Biochemist: The target is an OsmC family peroxiredoxin from a Spirochaetaceae bacterium: MSYDTRAEYKDGMAFDVDLGGHDLRVDAGTDHGGRNYGPTPRSMMLAALSGCTGMDVVAILRKMQMPYDSFAIEVRADSADQHPHVYTAVTVRYLFSGQKVEREKVEKAVTLSLDRYCPVAATLRHTARIDYEIVINQ

The starting binder is a nanobody, numbered sequentially along its chain: QVQLAESGGGLVQPGGSLRLSCSASGGTSFLYLMGWYRQAPGKQRELVASIVIDDSGITNYADSVKGRFTISRDNVEKRVYLEMNNLKPEDTAVYYCNAAEVFRDYWGQGTQVTVSS

Predicted structure:
Amino acid sequence: MSYDTRAEYKDGMAFDVDLGGHDLRVDAGTDHGGRNYGPTPRSMMLAALSGCTGMDVVAILRKMQMPYDSFAIEVRADSADQHPHVYTAVTVRYLFSGQKVEREKVEKAVTLSLDRYCPVAATLRHTARIDYEIVINQ
Amino acid sequence: QVQLAESGGGLVQPGGSLRLSCSASGGTSFLYLMGWYRQAPGKQRELVASIVIDDSGITNYADSVKGRFTISRDNVEKRVYLEMNNLKPEDTAVYYCNAAEVFRDYWGQGTQVTVSS
């Protein structure tokens, strides 16, 4: 493809987006003239963060031979009060279950990702502090 | 790009000891893990031991070698050692140094370890 993404205006505030052959829609909430037919552009940045660091953690823990039964990531973010309301703080919560989950290995994978390997985290750090929490078997 | 140099293989009797060494050079700043895998004839390559390349020194061992093998690293260089004690015929294999970035592995040429009377 000759582009990384293509967004095509449809109606209201909605855009259909081609992401390397994957289709999705972005929209705005009704308070901003949209119909909530897809995620907001801002929320997609947080989804990208969780996916990027999530893939790092999966790869690292596989190499460290640490199995788990489930893994999920939750992200909370704060924004600046003034336009353009950049993210100023982000907390990434890594949620694990499994009898063989070892906090030491999880924390190593998380810090390697957030501090060294995740380009989405590195990009967001230009405006935001990124913190993490690890929750095991809760 | 990343080049791994291995040494220390050979022939030993059961109960004997060997020490393997591996050094990494070229573009090594993003390596987070180094270690050893082995492959016996007709078997799949399996992890033997690995160590995180930082102050934590977190190690991983295959169950079959725990208590007999010890992995360690040089504090100054990207170099790892595998001390193999109480060797058994089942440890006979080609041993490969491995170094890893998150989505990329680098492999040595392999060194033969043979445990036979």

Structural biologist: Every structure and effect here comes from a computed prediction of the interface, not from measurement.

Biochemist: The first step is Y32R+V102N. The binder's Tyr32, in CDR1, rests on target Ile60, Leu112 and Tyr117, and its Val102, in CDR3, on target Asp56, Ile60 and Tyr117. Which way, if any, does binding move?

Structural biologist: Sharply downward, by prediction, and the binder can no longer be placed reliably. Polar side chains probably suit this largely hydrophobic patch poorly, though neither swap can be blamed alone. The starting design remains our baseline.

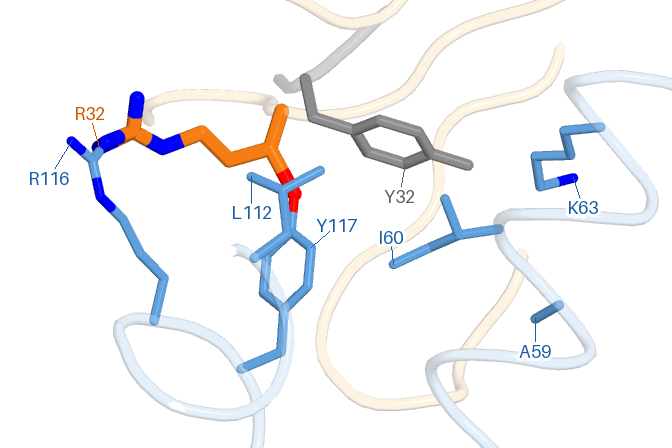
Y32R, with the old side chain in gray, the new in orange, and target residues including Ile60, Leu112 and Tyr117 in blue. In every panel, a dashed line is a polar contact in that particular model; some don't hold up in repeat predictions, and the text doesn't count them.

Biochemist: Ala100 in CDR3 only grazes target Lys63. Following A100D, how does the binder compare with the baseline?

Structural biologist: It is predicted to bind comparably, so the swap is dropped. Asp100 lies against that lysine but forms no salt bridge, despite the opposite charges.

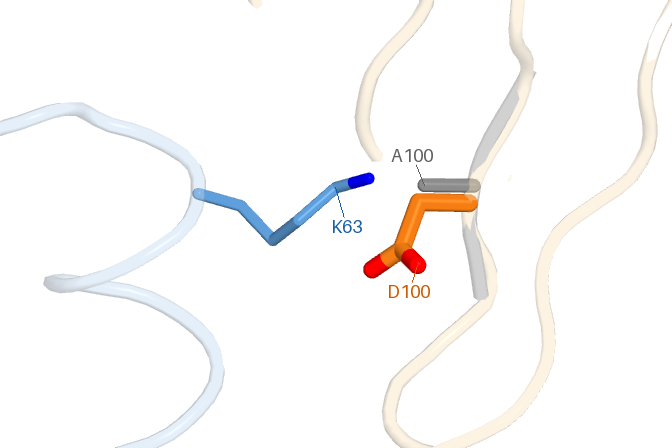
A100D beside target Lys63.

Biochemist: Leu31 in CDR1 brushes target Arg116 and Tyr117, while Ile58 in CDR2 lies along target Glu104, Lys105 and Lys108. Is the binder worse after L31H+I58V?

Structural biologist: Yes, predicted binding is far worse. His31 stays peripheral, Val58 reaches only Glu104, and binder Tyr37 and Asn98 lose their hydrogen bonds to target Lys63. Reduced packing at 58 may contribute, but that swap isn't isolated.

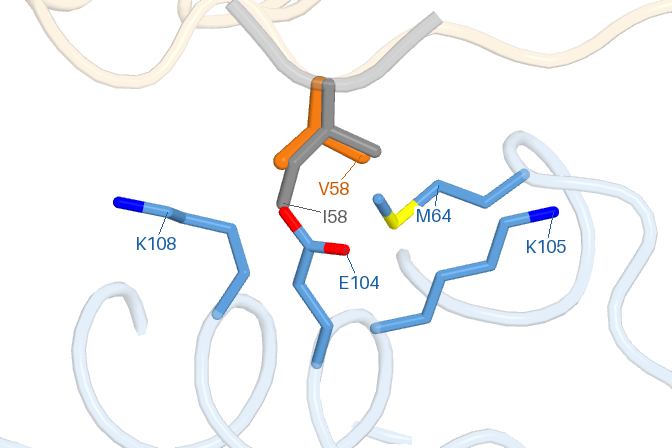
I58V near target Glu104, Lys105 and Lys108.

Biochemist: In CDR2, Val52 leans on target Lys108 and Asp54 forms a salt bridge with it. Is V52Y+D54E deleterious?

Structural biologist: Yes, it is modelled as deleterious. Tyr52 spreads over target Ile60, Met64, Lys108 and Leu112, and Glu54 pairs with target Arg116. Binder Asp55 takes over the Lys108 bridge, while Ile58 loses its contact there. The added contacts apparently don't repay the rearrangement.

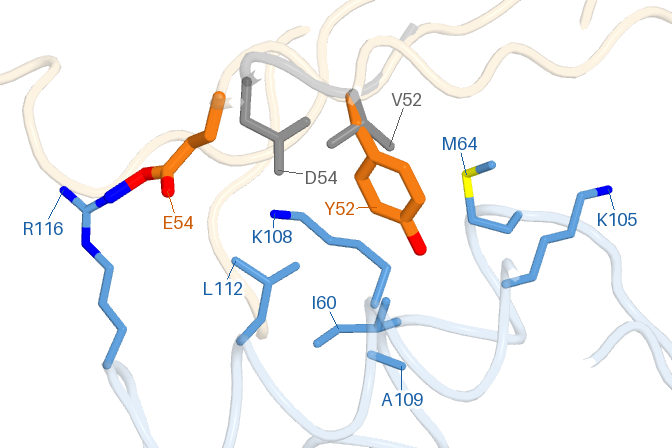
V52Y+D54E among target Ile60, Met64, Lys108, Leu112 and Arg116.

Biochemist: Back to the binder's Val102, on target Asp56, Ile60 and Tyr117. In what direction, if any, would V102P move binding?

Structural biologist: Upward in the prediction, making this the new baseline. Pro102 keeps Ile60 and Tyr117, while binder Phe103 picks up Asp56. Binder Ala100 settles against target Lys63, which loses its hydrogen bonds from Tyr37 and Asn98. Proline restricts the backbone and may hold CDR3 in a suitable shape while keeping the contact nonpolar.

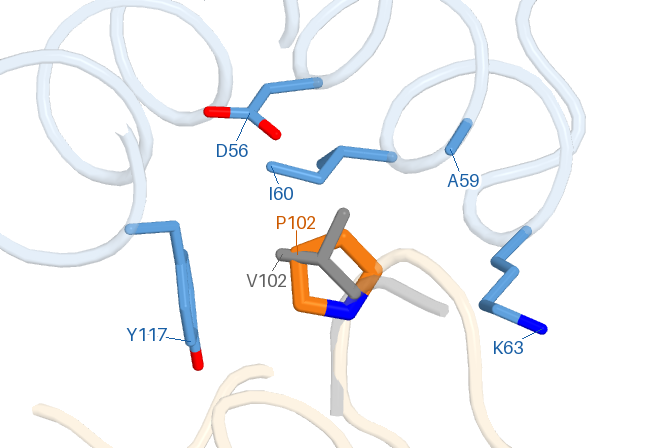
V102P with target Asp56, Ile60 and Tyr117.

Biochemist: In this baseline, Ser29 of CDR1 hardly meets target Arg116. How does S29E compare?

Structural biologist: Expected binding is similar, and serine stays. Glu29 is just as marginal, with no salt bridge to the arginine.

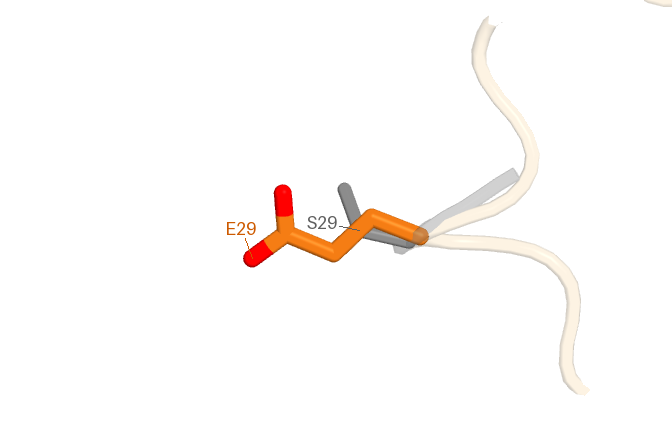
S29E, with no target residue close enough to draw.

Biochemist: The binder's Ile58 now touches target Met64, Glu104, Lys105 and Lys108. Does I58R make a worse binder?

Structural biologist: Yes, a far worse one, as computed. Arg58 trades that packing for a salt bridge with target Glu102, and binder Asn60 loses its Met64 contact and its hydrogen bond to Lys105. The carbon stems of those charged target residues seem to prefer a hydrophobic partner.

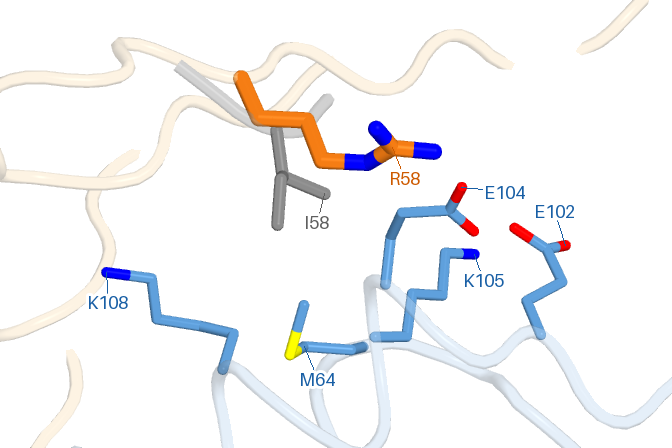
I58R with target Met64, Glu102, Glu104, Lys105 and Lys108.

Biochemist: Phe30 in CDR1 meets target Tyr117 through both packing and a backbone hydrogen bond, and binder Tyr32 still covers target Ile60, Leu112 and Tyr117. Is F30G+Y32F deleterious?

Structural biologist: No, it is predicted to be advantageous, and both swaps join V102P in the baseline. Gly30 keeps the backbone bond, while Phe32 retains the tyrosine's partners and adds target Lys63 and Met64. Losing the hydroxyl may seat the ring better, and glycine may relax the loop, but their contributions can't be separated.

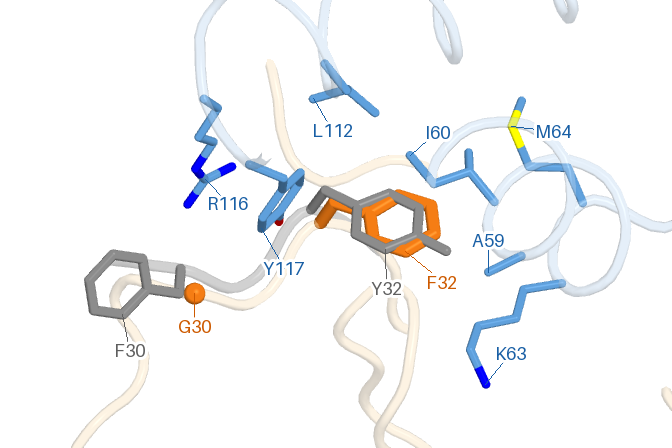
F30G+Y32F against target Ile60, Lys63, Met64, Leu112 and Tyr117.

Biochemist: Thr59 in CDR2 skims target Lys105. Which way, if any, does T59S shift binding?

Structural biologist: Predicted binding stays put, as does the baseline. Ser59 skims the same lysine, so the missing methyl probably does little.

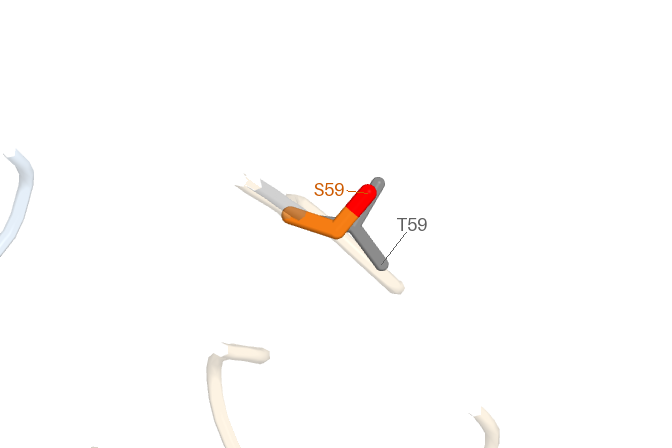
T59S, with no target residue near enough to show.

Biochemist: The binder's Ser29 now makes a backbone hydrogen bond to target Arg116. Following S29L, how does binding compare?

Structural biologist: It is modelled as comparable, and the swap isn't kept. Leu29 makes the same bond, which needs no particular side chain.

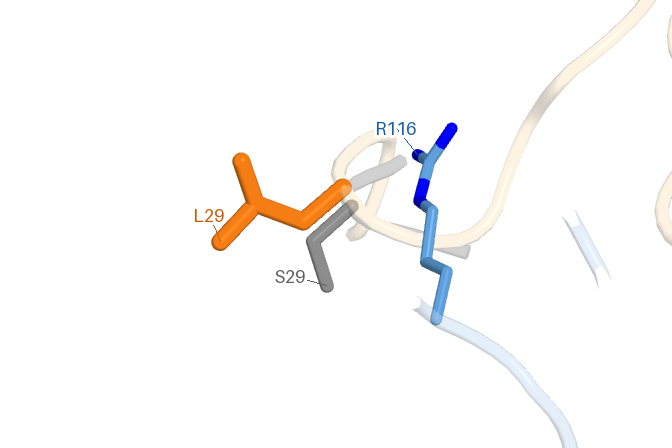
S29L beside target Arg116.

Biochemist: Binder Gly30 bonds through its backbone to target Tyr117, and binder Ala100 sits against target Lys63. Is the design worse after G30Y+A100W?

Structural biologist: Yes, it is expected to bind much worse. Tyr30 rests on target Arg116, and the backbone bonds from binder positions 30 and 31 disappear. Trp100 covers target Ile60 and Lys63, while binder Phe32 loses Lys63 and Tyr117 and gains target Lys108. Together, the bulky rings may push CDR1 out of position.

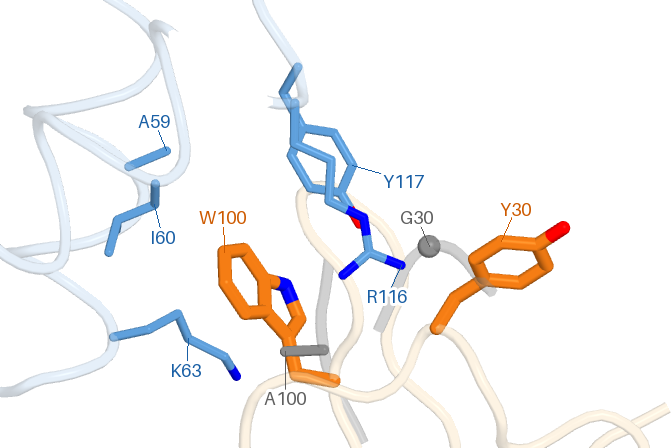
G30Y+A100W near target Ile60, Lys63, Arg116 and Tyr117.

Biochemist: Ser56 in CDR2 has only a glancing contact with target Lys108. Does S56G harm binding?

Structural biologist: No, it is computed to be neutral, and serine stays. Gly56 has no stable partner, suggesting that the original contact matters little.

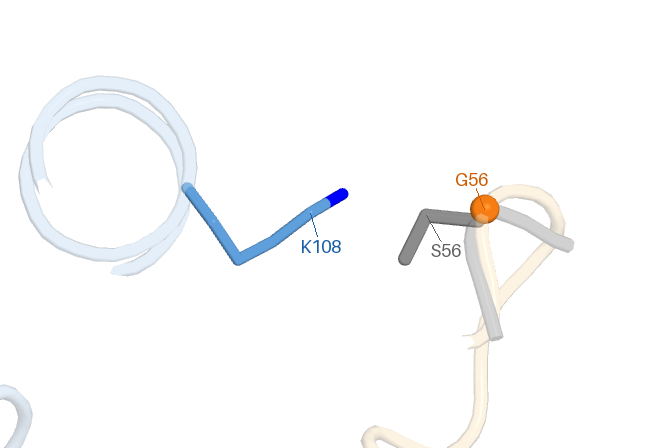
S56G near target Lys108.

Biochemist: What about A100V alone, where the binder's alanine meets target Lys63? Does binding move?

Structural biologist: Downward, by prediction. Val100 still touches the lysine, while target Gln65 loses binder Asn60 and gains a hydrogen bond from binder Tyr37. These contacts don't clearly explain the loss. Since aspartate is tolerated in the starting design, branching near the backbone may matter more than size.

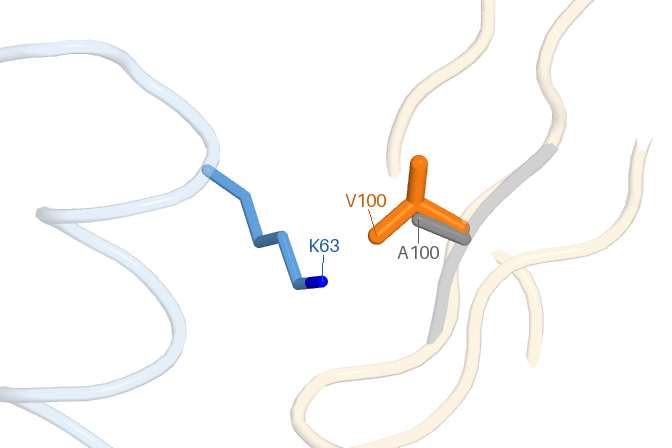
A100V beside target Lys63.

Biochemist: Binder Leu31 makes a backbone hydrogen bond to target Arg116, and binder Phe32 nestles among target Ile60, Lys63, Met64, Leu112 and Tyr117. How does L31Y+F32L compare with the baseline?

Structural biologist: Predicted binding is far weaker. Tyr31 lacks the hydrogen bond, and Leu32 no longer reaches Lys63 or Met64. Leucine may underfill the site, though either swap could be responsible.

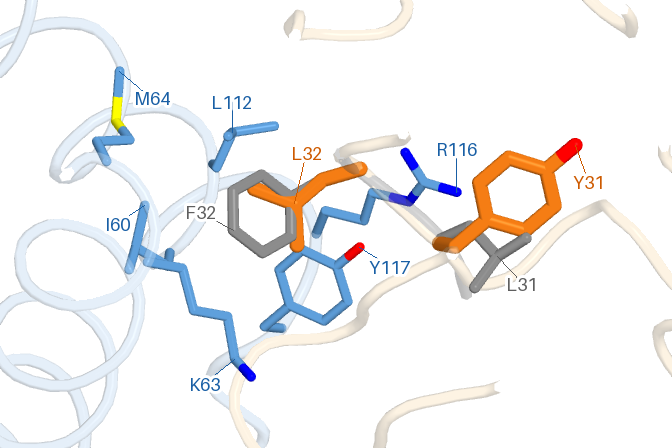
L31Y+F32L among target Ile60, Lys63, Met64, Leu112, Arg116 and Tyr117.

Biochemist: The binder's Ile58 currently lies on target Glu104, Lys105 and Lys108. Is binding worse after I58S?

Structural biologist: Yes, it is modelled as worse. Ser58 makes no lasting contact, and binder Phe32 and Asn60 lose target Met64 and Gln65, respectively. Serine is probably too short and polar to replace isoleucine's packing.

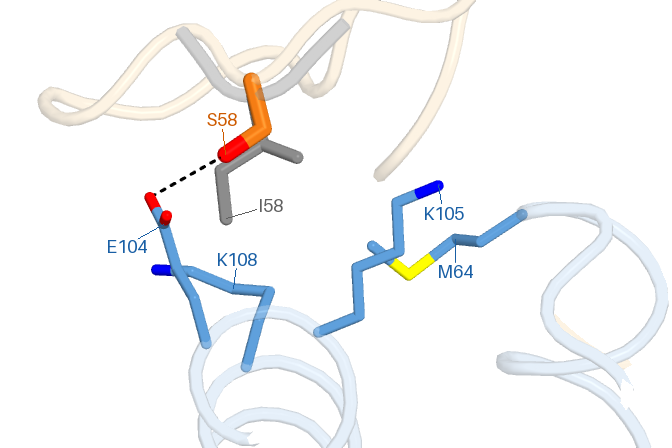
I58S with target Met64, Glu104, Lys105 and Lys108.

Biochemist: In CDR3, Phe103 covers target Met55, Asp56 and Ala59, and Asp105 forms a salt bridge with target Lys63. Is F103L+D105G deleterious?

Structural biologist: Yes, predicted binding falls. Leu103 keeps only Ala59, and the salt bridge is gone. New backbone hydrogen bonds from binder Glu101 and Pro102 to Lys63 apparently can't offset the combined losses.

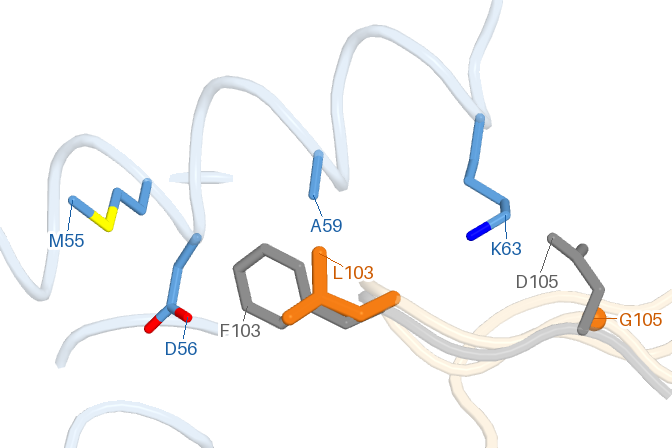
F103L+D105G against target Met55, Asp56, Ala59 and Lys63.

Biochemist: I58H+F103D changes the isoleucine on target Glu104, Lys105 and Lys108, and the phenylalanine on target Met55, Asp56 and Ala59. In what direction, if any, does binding go?

Structural biologist: Steeply downward, as computed. His58 retains only Glu104, and Asp103 merely grazes target Lys63. Stripping hydrophobic packing from two sites is the likely cause, although each swap's share is unknown.

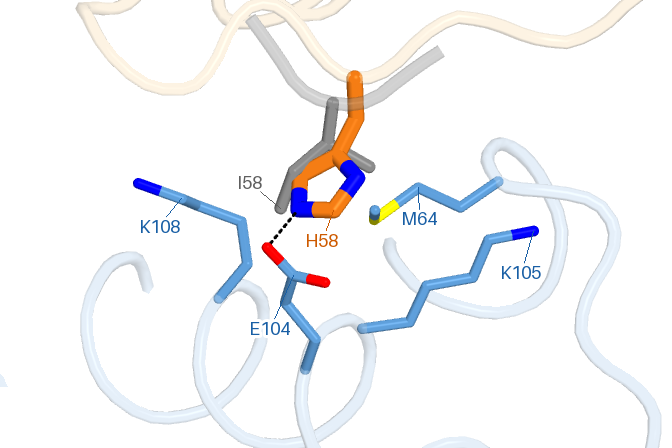
I58H near target Met64, Glu104, Lys105 and Lys108.

Biochemist: Which design comes out best overall?

Structural biologist: The one carrying F30G+Y32F+V102P. Its interface is modelled with confidence, and it is predicted to bind far better than the start: QVQLAESGGGLVQPGGSLRLSCSASGGTSGLFLMGWYRQAPGKQRELVASIVIDDSGITNYADSVKGRFTISRDNVEKRVYLEMNNLKPEDTAVYYCNAAEPFRDYWGQGTQVTVSS

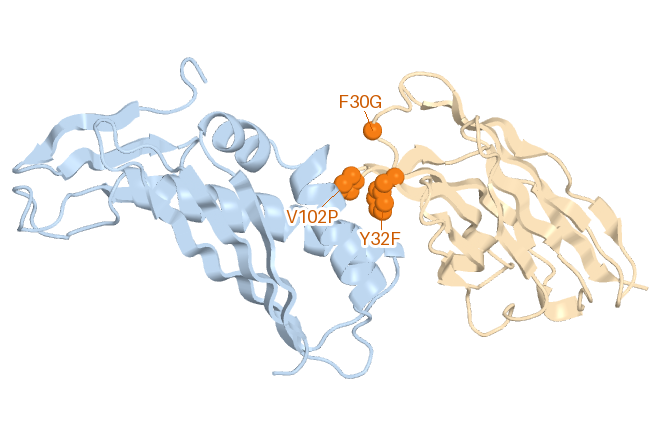
The whole final complex, with the target pale blue, the binder pale orange and the side chains that differ from the start as orange spheres.

Biochemist: So what does this target want from a binder?

Structural biologist: The predictions favor nonpolar side chains fitted against its helices. On the binder, that means phenylalanine at 32 over target Ile60, Met64, Leu112 and Tyr117, with proline at 102 sharing Ile60 and Tyr117. It also means isoleucine at 58 along target Glu104, Lys105 and Lys108, and phenylalanine at 103 over target Met55, Asp56 and Ala59. Single swaps support the choices at 58 and 102, whereas those at 32 and 103 rest on paired swaps.

Around that core, the favored design keeps salt bridges from binder Asp54 to target Lys108 and from binder Asp105 to target Lys63. Its CDR1, with glycine at 30, makes backbone hydrogen bonds to target Arg116 and Tyr117. Binder positions 29, 56 and 59 tolerate the swaps tried but gain nothing.

The predictions argue against charged or polar replacements in the core, valine at 100, and bulky rings at 30 and 100 together. A new salt bridge or a wider footprint appears to be a poor trade when it displaces existing packing.